# Nanobody mutations against a DUF3291 domain-containing protein

The target is a DUF3291 domain-containing protein from Pseudomonadota.

Target sequence: MAILAQFDLVKPKHLKSDPRMDGFYSSTAYVNGLADAHPGFIWREVQDNQQLLDELWGEGYLYTLSLWKSPAALKDFLYKTPHNDFRLRGAEWFLPISKPRVVMWWVDEGHIPTLYEAHQRLQLLWEIGPSREAFDLKSSESAMVLS

Starting nanobody, numbered sequentially along the chain, as is the target: QVQLVESGGGLVQAGDSLRLSCAASGRTSGIYADGWFRQALGKEREFVAVITWESGLTYYTDSVKGRFTISRDNAKNTVYLQMNSLKPEDTAVYYCARMTKPSRGGGLEPEAFDYWGQGTQVTVSS

The predicted pose of the binder on its target:
């Protein structure tokens, strides 16, 4: 059975020590807890991979990498839980990124995605647009039908 | 405005290698990706490999990973498919294709590619 992988890349406006970032950093444990408790949640990356992230995208980024049972489950977490309040505040904390910064793809049960894998999938989405192999939420219905 | 011509197909035995070439002529701007597709007798045309224009990122269908390599020579306006460890299941007509418009959701499906070669036959005997 196919499982949804999701990678999300953000670029903070300010250093972690800057009080303007307090709302973001003080909320991460709560928001991660909402994800962990969600019935459609499978797994998220908890290891610090900042050195590799810097090598792949350059300095100044943060990311999430997670597995979900379906795009519907991910949408429910993003928009139908208190995570939505956190999401709506994103412009307070993060620089806008002109290229896509969120990518999804299908993986087999038991597969744990890597940052290298996420990089390949995001680059494919950036360069050629949505496909079955790399899509976003807006195109997820089209990609789900094809998968 | 763009013409693609494949070459390098033929009859080989399982385990052999072949290199396909796709010579492109015409427009050299507004290219998003070049790719290889194949069509076995009685089957739909299927994706094999793609190389993106901007970064040279390569992506492969699972059945050819580790055996096939797509590459590009911009000076010659030519895309290659190096096929190693060929299997009878690789028997097909191989098509070169070019994407000059961004995908809206079917990015590695044939419909996302707007220029096509006429194909070259690869036959792998057991």
């Amino acid at each position: 059975m196919a499982i949804l992988a999701q990678f999300d890349l953000v670029k903070p406006k300010h250093l972690k020590s800057d009080p303007r970032m307090d709302g973001f950093y003080s909320s991460t444990a709560y928001v991660n807890g909402l994800a962990d408790a969600h019935p459609g949640f499978i797994w998220r990356e908890v290891q610090d991979n900042q050195q590799l992230l810097d090598e792949l995208w350059g300095e100044g980024y943060l990311y999430t990498l997670s597995l979900w049972k379906s795009p519907a489950a991910l949408k429910d977490f993003l928009y139908k839980t208190p995570h939505n309040d956190f999401r709506l505040r994103g412009a307070e904390w993060f620089l806008p990124i002109s290229k896509p910064r969120v990518v999804m793809w299908w993986v087999d049960e038991g597969h744990i995605p890597t940052l290298y894998e996420a990089h390949q999938r995001l680059q494919l989405l950036w360069e050629i647009g949505p496909s079955r192999e790399a899509f976003d939420l807006k195109s997820s219905e089209s990609a789900m039908v094809l998968s | 405005q763009v013409q693609l011509v494949e070459s390098g197909g033929g009859l080989v035995q399982a385990g052999d290698s072949l290199r396909l070439s796709c010579a492109a002529s015409g427009r050299t701007s507004g290219i998003y990706a070049d790719g290889w597709f194949r069509q076995a007798l009685g089957k739909e045309r299927e994706f094999v490999a793609v190389i993106t224009w901007e970064s040279g990122l390569t992506y492969y269908t699972d059945s050819v990973k580790g055996r096939f390599t797509i590459s590009r020579d911009n000076a010659k306006n030519t895309v290659y498919l190096q096929m190693n460890s060929l299997k009878p299941e690789d028997t097909a007509v191989y098509y070169c294709a070019r994407m000059t418009k961004p995908s809206r959701g079917g990015g590695l499906e044939p419909e996302a590619f707007d220029y096509w070669g006429q194909g070259t036959q690869v036959t792998v005997s057991s």

All structures and binding outcomes described here are computed predictions, not measurements.

Step 1. The mutation is S to A at position 55, in the binder's CDR2, where the serine hydrogen bonds to target E127 through both its backbone and its side chain. Predicted affinity decreases, and the starting sequence remains the working design. The variant cannot be placed on the target with confidence, so its contacts are unknown. Alanine is serine without the hydroxyl, which suggests that this group's bond to E127 helps hold the loop in place.

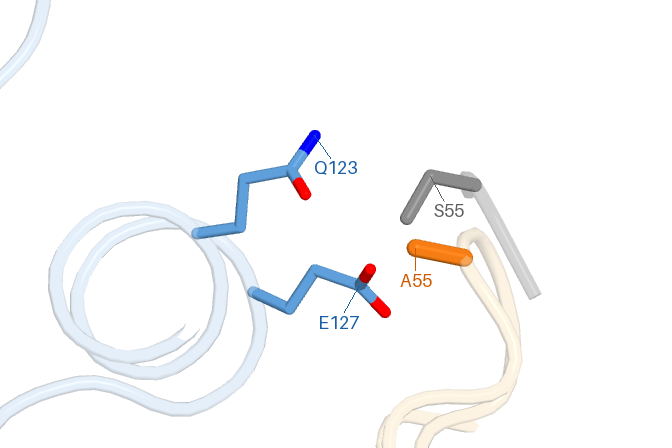
S to A at binder position 55 beside target Q123 and E127, with the old side chain in gray, the new one in orange and target residues in blue. These views use one predicted model apiece and draw its polar contacts as dashes; some don't hold up in repeat predictions, and the text doesn't count them.

Step 2. Two mutations come together: T to M at position 52 in CDR2, and G to L at position 105 in CDR3. T52 hydrogen bonds to target E127 and lies against it, while G105 makes a backbone hydrogen bond with target P130. The pair is expected to reduce affinity sharply and is dropped. No reliable binding arrangement emerges. Methionine lacks the threonine hydroxyl, and leucine may restrict a turn that glycine allows, but either mutation could be responsible.

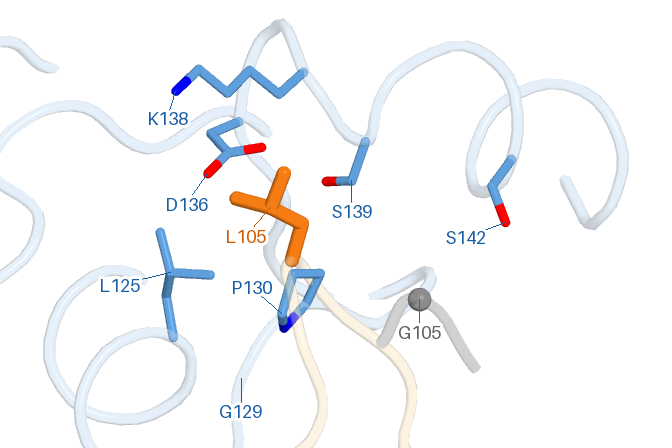
G to L at binder position 105, with the variant laid onto the earlier design's pose near target G129, P130 and D136.

Step 3. The mutation is L to R at position 57. This CDR2 leucine rests on Q120, Q123 and L124 of a target helix. Predicted affinity decreases by a large margin, so leucine stays. The position of the bound variant is uncertain. The site probably suits a compact nonpolar side chain that covers L124 and the carbon portions of the glutamines, and none of these three residues offers arginine an opposite charge.

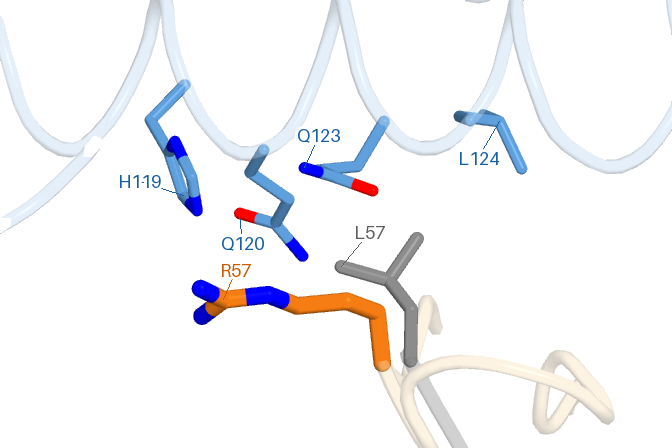
L to R at binder position 57, with target H119, Q120, Q123 and L124.

Step 4. In CDR3, the mutation is S to G at position 103. The serine shares a backbone hydrogen bond with target I128, sits against G129 and bonds to the backbone of P130. The change is expected to reduce affinity and is not kept. There is no dependable model of the new contacts. Glycine removes the hydroxyl and makes the chain more flexible, and either effect could loosen the hold on this part of the target.

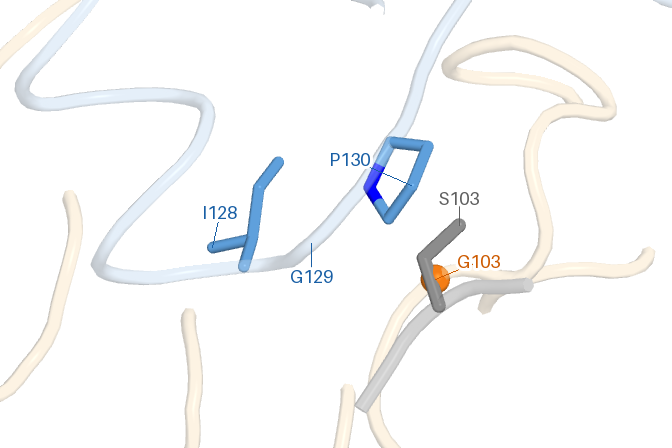
S to G at binder position 103, with target I128, G129 and P130.

Step 5. The mutation is T to F at position 52, on its own, replacing the threonine that contacts and hydrogen bonds to target E127. Predicted affinity decreases, and the working design is unchanged. The modelled complex is too uncertain to interpret. Phenylalanine cannot donate a side-chain hydrogen bond to the glutamate, and its ring may be too large for the space that threonine fills.

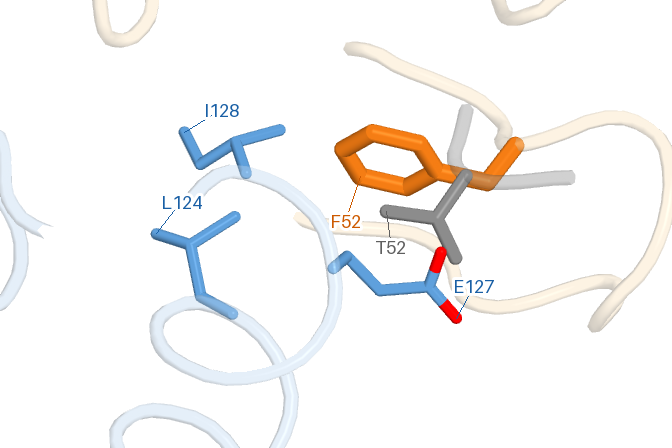
T to F at binder position 52, with target L124, E127 and I128.

Step 6. The mutation is Y to A at position 32, in CDR1, where the tyrosine only grazes target E127 and I128. Predicted affinity increases, and this variant becomes the working design. A32 itself just brushes E127, and the larger changes lie elsewhere. Binder Y59 gains contact with target L124, and the S103 side chain now bonds to the backbone of I128. S103 gives up its contacts with G129 and P130, and binder G105 loses its bond to P130. Removing a bulky, little-used ring may let the neighboring loops settle better, although this mix of gains and losses does not fully explain the result.

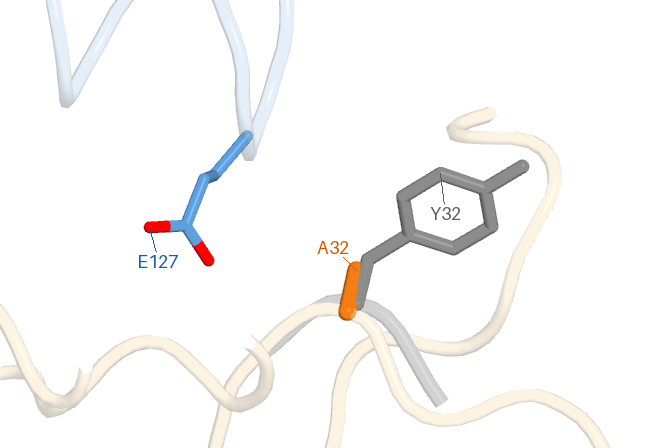
Y to A at binder position 32, with target E127.

Step 7. The mutations are S to L at position 55 and L to W at position 108. S55 hydrogen bonds to target E127, and L108, in CDR3, lies against target I128 and E133. Together they are expected to reduce affinity greatly, and neither is retained. The variant finds no convincing placement. Losing the serine hydroxyl is a plausible cause, as in step 1, but tryptophan may also crowd the space beside I128.

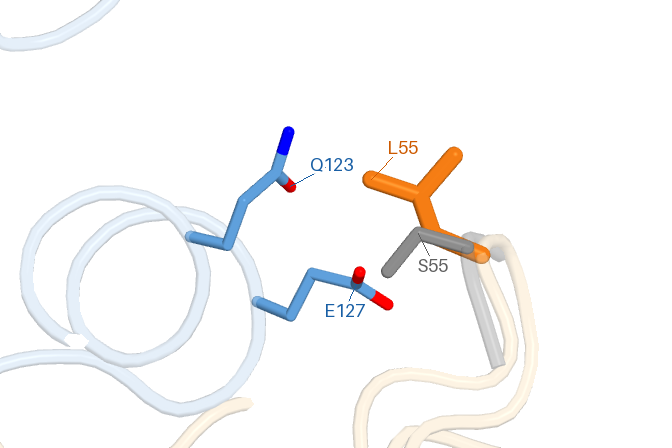
S to L at binder position 55, with the variant laid onto the earlier design's pose near target Q123 and E127.

Step 8. This step combines T to W at position 52 with G to Y at position 106. T52 is a hydrogen-bond partner of target E127, whereas G106, in CDR3, has only marginal contact with target M144. A large decrease in predicted affinity follows, so both are discarded. How the variant would sit is unresolved. Tryptophan may be too bulky at 52, as phenylalanine seems to be, and tyrosine may distort the glycine-rich stretch of CDR3. Their effects cannot be separated.

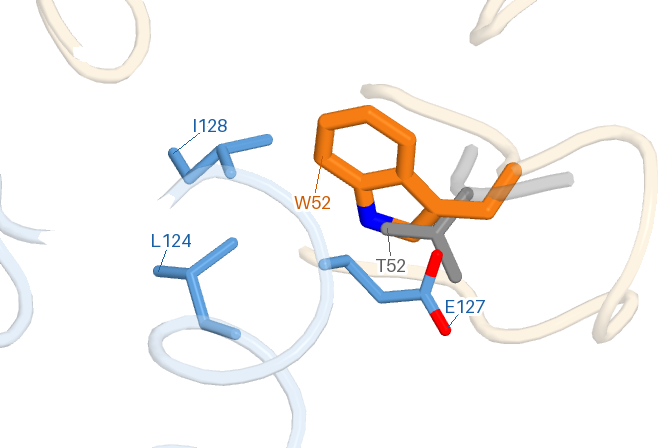
T to W at binder position 52, with target L124, E127 and I128.

Step 9. The mutations are A to H at position 33 in CDR1 and S to Q at position 103. A33 lightly touches target I128, and S103 hydrogen bonds to that residue's backbone. Predicted affinity decreases steeply, and the working design stands. No trustworthy structure is available for the pair. Both mutations add bulk next to I128, so crowding is possible, and glutamine may be too long to reproduce the serine's bond.

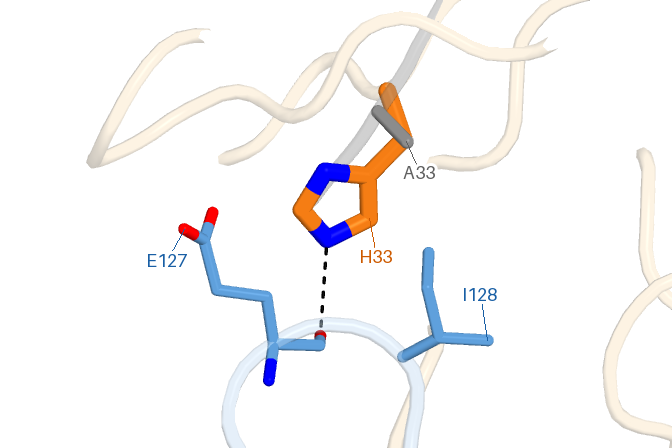
A to H at binder position 33, with target E127 and I128.

Step 10. The mutation is A to H at position 32, where alanine makes only faint contact with target E127. Histidine is expected to reduce affinity, so alanine is kept. H32 does form a hydrogen bond to the backbone of E127, while binder T52 gains contact with I128 and L57 with E127. However, binder E54 and S55 lose their backbone bonds to E127, and L57 leaves Q120. The new bond seems to come at the cost of shifting CDR2. With both histidine and tyrosine behind alanine, a small residue appears to fit best here.

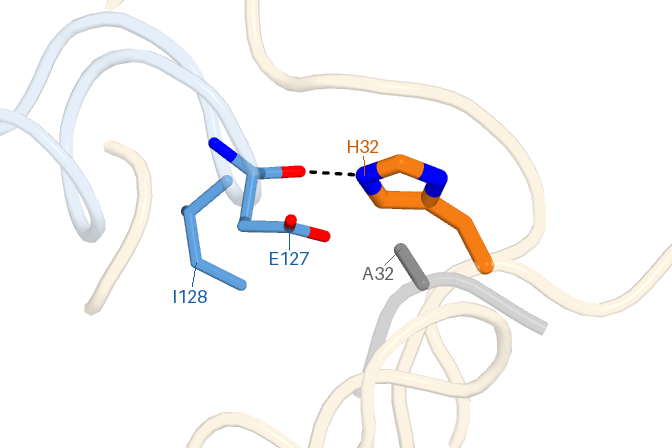
A to H at binder position 32, with target E127 and I128.

Step 11. The mutation is L to K at position 108, replacing the leucine that covers target I128 and E133. Predicted affinity decreases strongly, and the lysine is not carried forward. K108 makes a salt bridge with E133, and binder G105 regains its backbone bond to P130. Against that, position 108 no longer fits against I128, and the bonds from binder T58 to target Q120 and from S103 to I128 disappear. The charge pair probably cannot repay the loss of nonpolar contact and the disturbance around it.

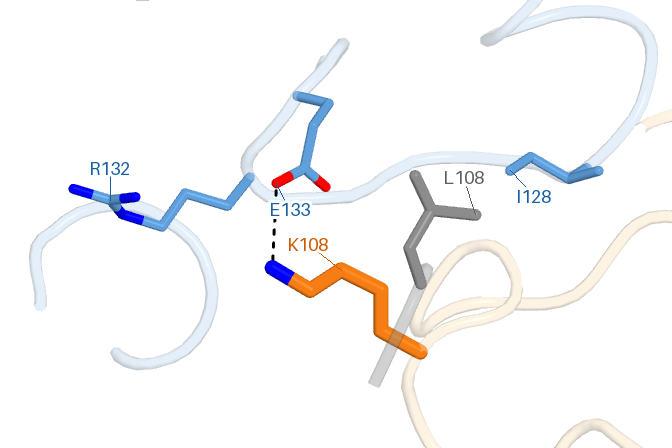
L to K at binder position 108, with target I128, R132 and E133.

Step 12. The mutation is A to S at position 33, where the alanine sits just within reach of target I128. Predicted affinity is essentially unchanged, and the working design keeps alanine. S33 skims E127 and I128. Binder I31 gains contact with E127, T52 with I128, and Y59 forms a hydrogen bond to E133, while T58 loses its bond to Q120. These shifts appear to cancel, suggesting that either small residue is tolerated.

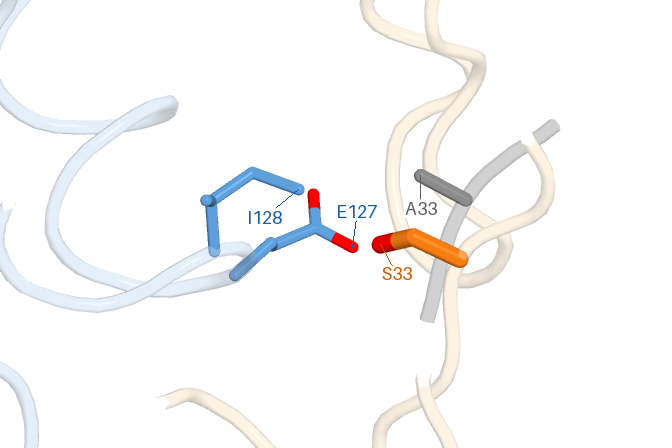
A to S at binder position 33, with target E127 and I128.

Step 13. The mutations are L to I at position 57 and G to A at position 107. L57 rests on target Q120, Q123 and L124, while G107, in CDR3, is by now only loosely in touch with I128, P130, S131 and M144. The combination is expected to enhance affinity, and both mutations join A32 in the working design. I57 keeps the same three partners. A107 settles against I128 and makes a backbone hydrogen bond with P130, although S103 loses its side-chain bond to I128. The added methyl group may fill a small gap and steady CDR3, but neither mutation is tested alone, so the gain belongs to the pair.

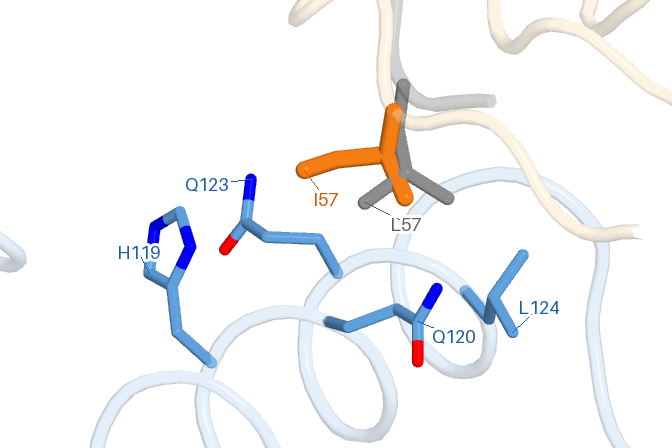
L to I at binder position 57, with target H119, Q120, Q123 and L124.

Step 14. The mutation is A to S at position 107, where alanine contacts target I128 and bonds through its backbone to P130. Serine is expected to reduce affinity markedly, and alanine stays. S107 loses both interactions and retains only a glancing contact with target S131. Binder P102 also comes away from E127, and S103 loses its backbone bond with I128. A hydroxyl is probably unwelcome against the nonpolar isoleucine, and the disruption seems to spread along CDR3.

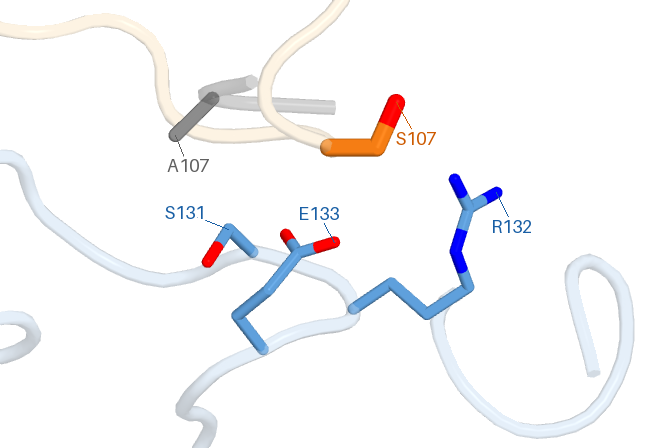
A to S at binder position 107, with the old binder laid onto the new pose near target S131, R132 and E133.

Step 15. The mutations, both in CDR2, are T to N at position 52 and T to G at position 58. T52 lies against target E127 and hydrogen bonds to it, and the backbone of T58 bonds to target Q120. Predicted affinity decreases greatly, leaving the working design as it is. The variant has no well-defined bound position. Asparagine can donate hydrogen bonds but differs from threonine in reach and shape, and glycine may loosen the backbone at 58. Either could account for the loss.

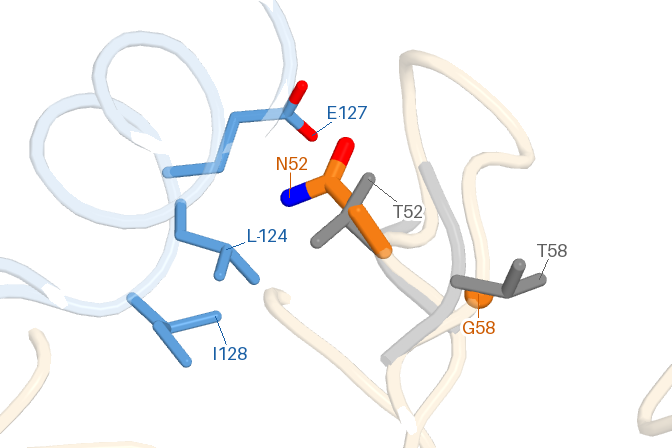
T to N at binder position 52 and T to G at position 58, with the variant laid onto the earlier design's pose near target L124, E127 and I128.

The best design overall is the one from step 13, carrying Y to A at position 32, L to I at position 57 and G to A at position 107. Its predicted affinity is far higher than that of the starting nanobody, and its interface is modelled with confidence.

Final sequence: QVQLVESGGGLVQAGDSLRLSCAASGRTSGIAADGWFRQALGKEREFVAVITWESGITYYTDSVKGRFTISRDNAKNTVYLQMNSLKPEDTAVYYCARMTKPSRGGALEPEAFDYWGQGTQVTVSS

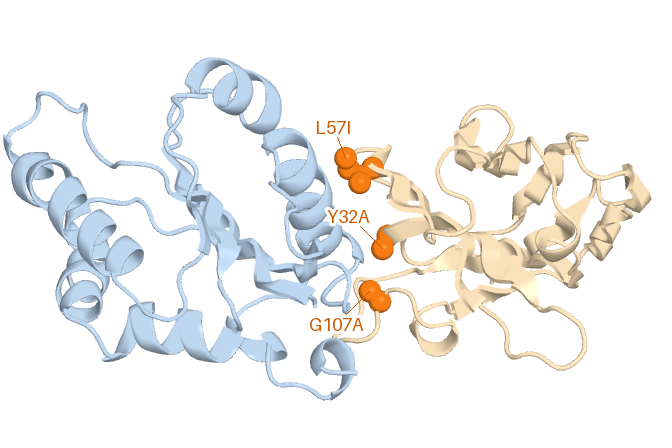
The whole final complex, with the target in pale blue, the binder in pale orange and the side chains that differ from the start as orange spheres.

The predictions favor a binder whose CDR2 holds the target helix from Q120 to E127 while CDR3 covers I128 and the loop after it. Around target E127, they favor small hydroxyl side chains, T52 and S55, backed by main-chain bonds from binder E54 and S55. E54 also puts a like charge near E127, and alternatives there are untested. Along the helix, they favor a branched nonpolar residue at binder position 57, supported by the backbone bond from T58 to Q120 and by Y59 lying across Q120, R121, L124 and E133.

Target I128 calls for nonpolar neighbors, supplied by binder M99, P102, A107 and L108. Backbone bonds from S103 to I128 and from G106 and A107 to P130 secure this region, and serine is preferred to glycine at 103. In CDR1, the predictions favor alanine at 32 and accept alanine or serine at 33.

They disfavor rings at binder positions 32 and 52, loss of the hydroxyl at 55, a positive charge at 57 or 108, and a hydroxyl at 107. In these models, a new hydrogen bond or salt bridge is a poor trade when it displaces the close fit around target E127 and I128.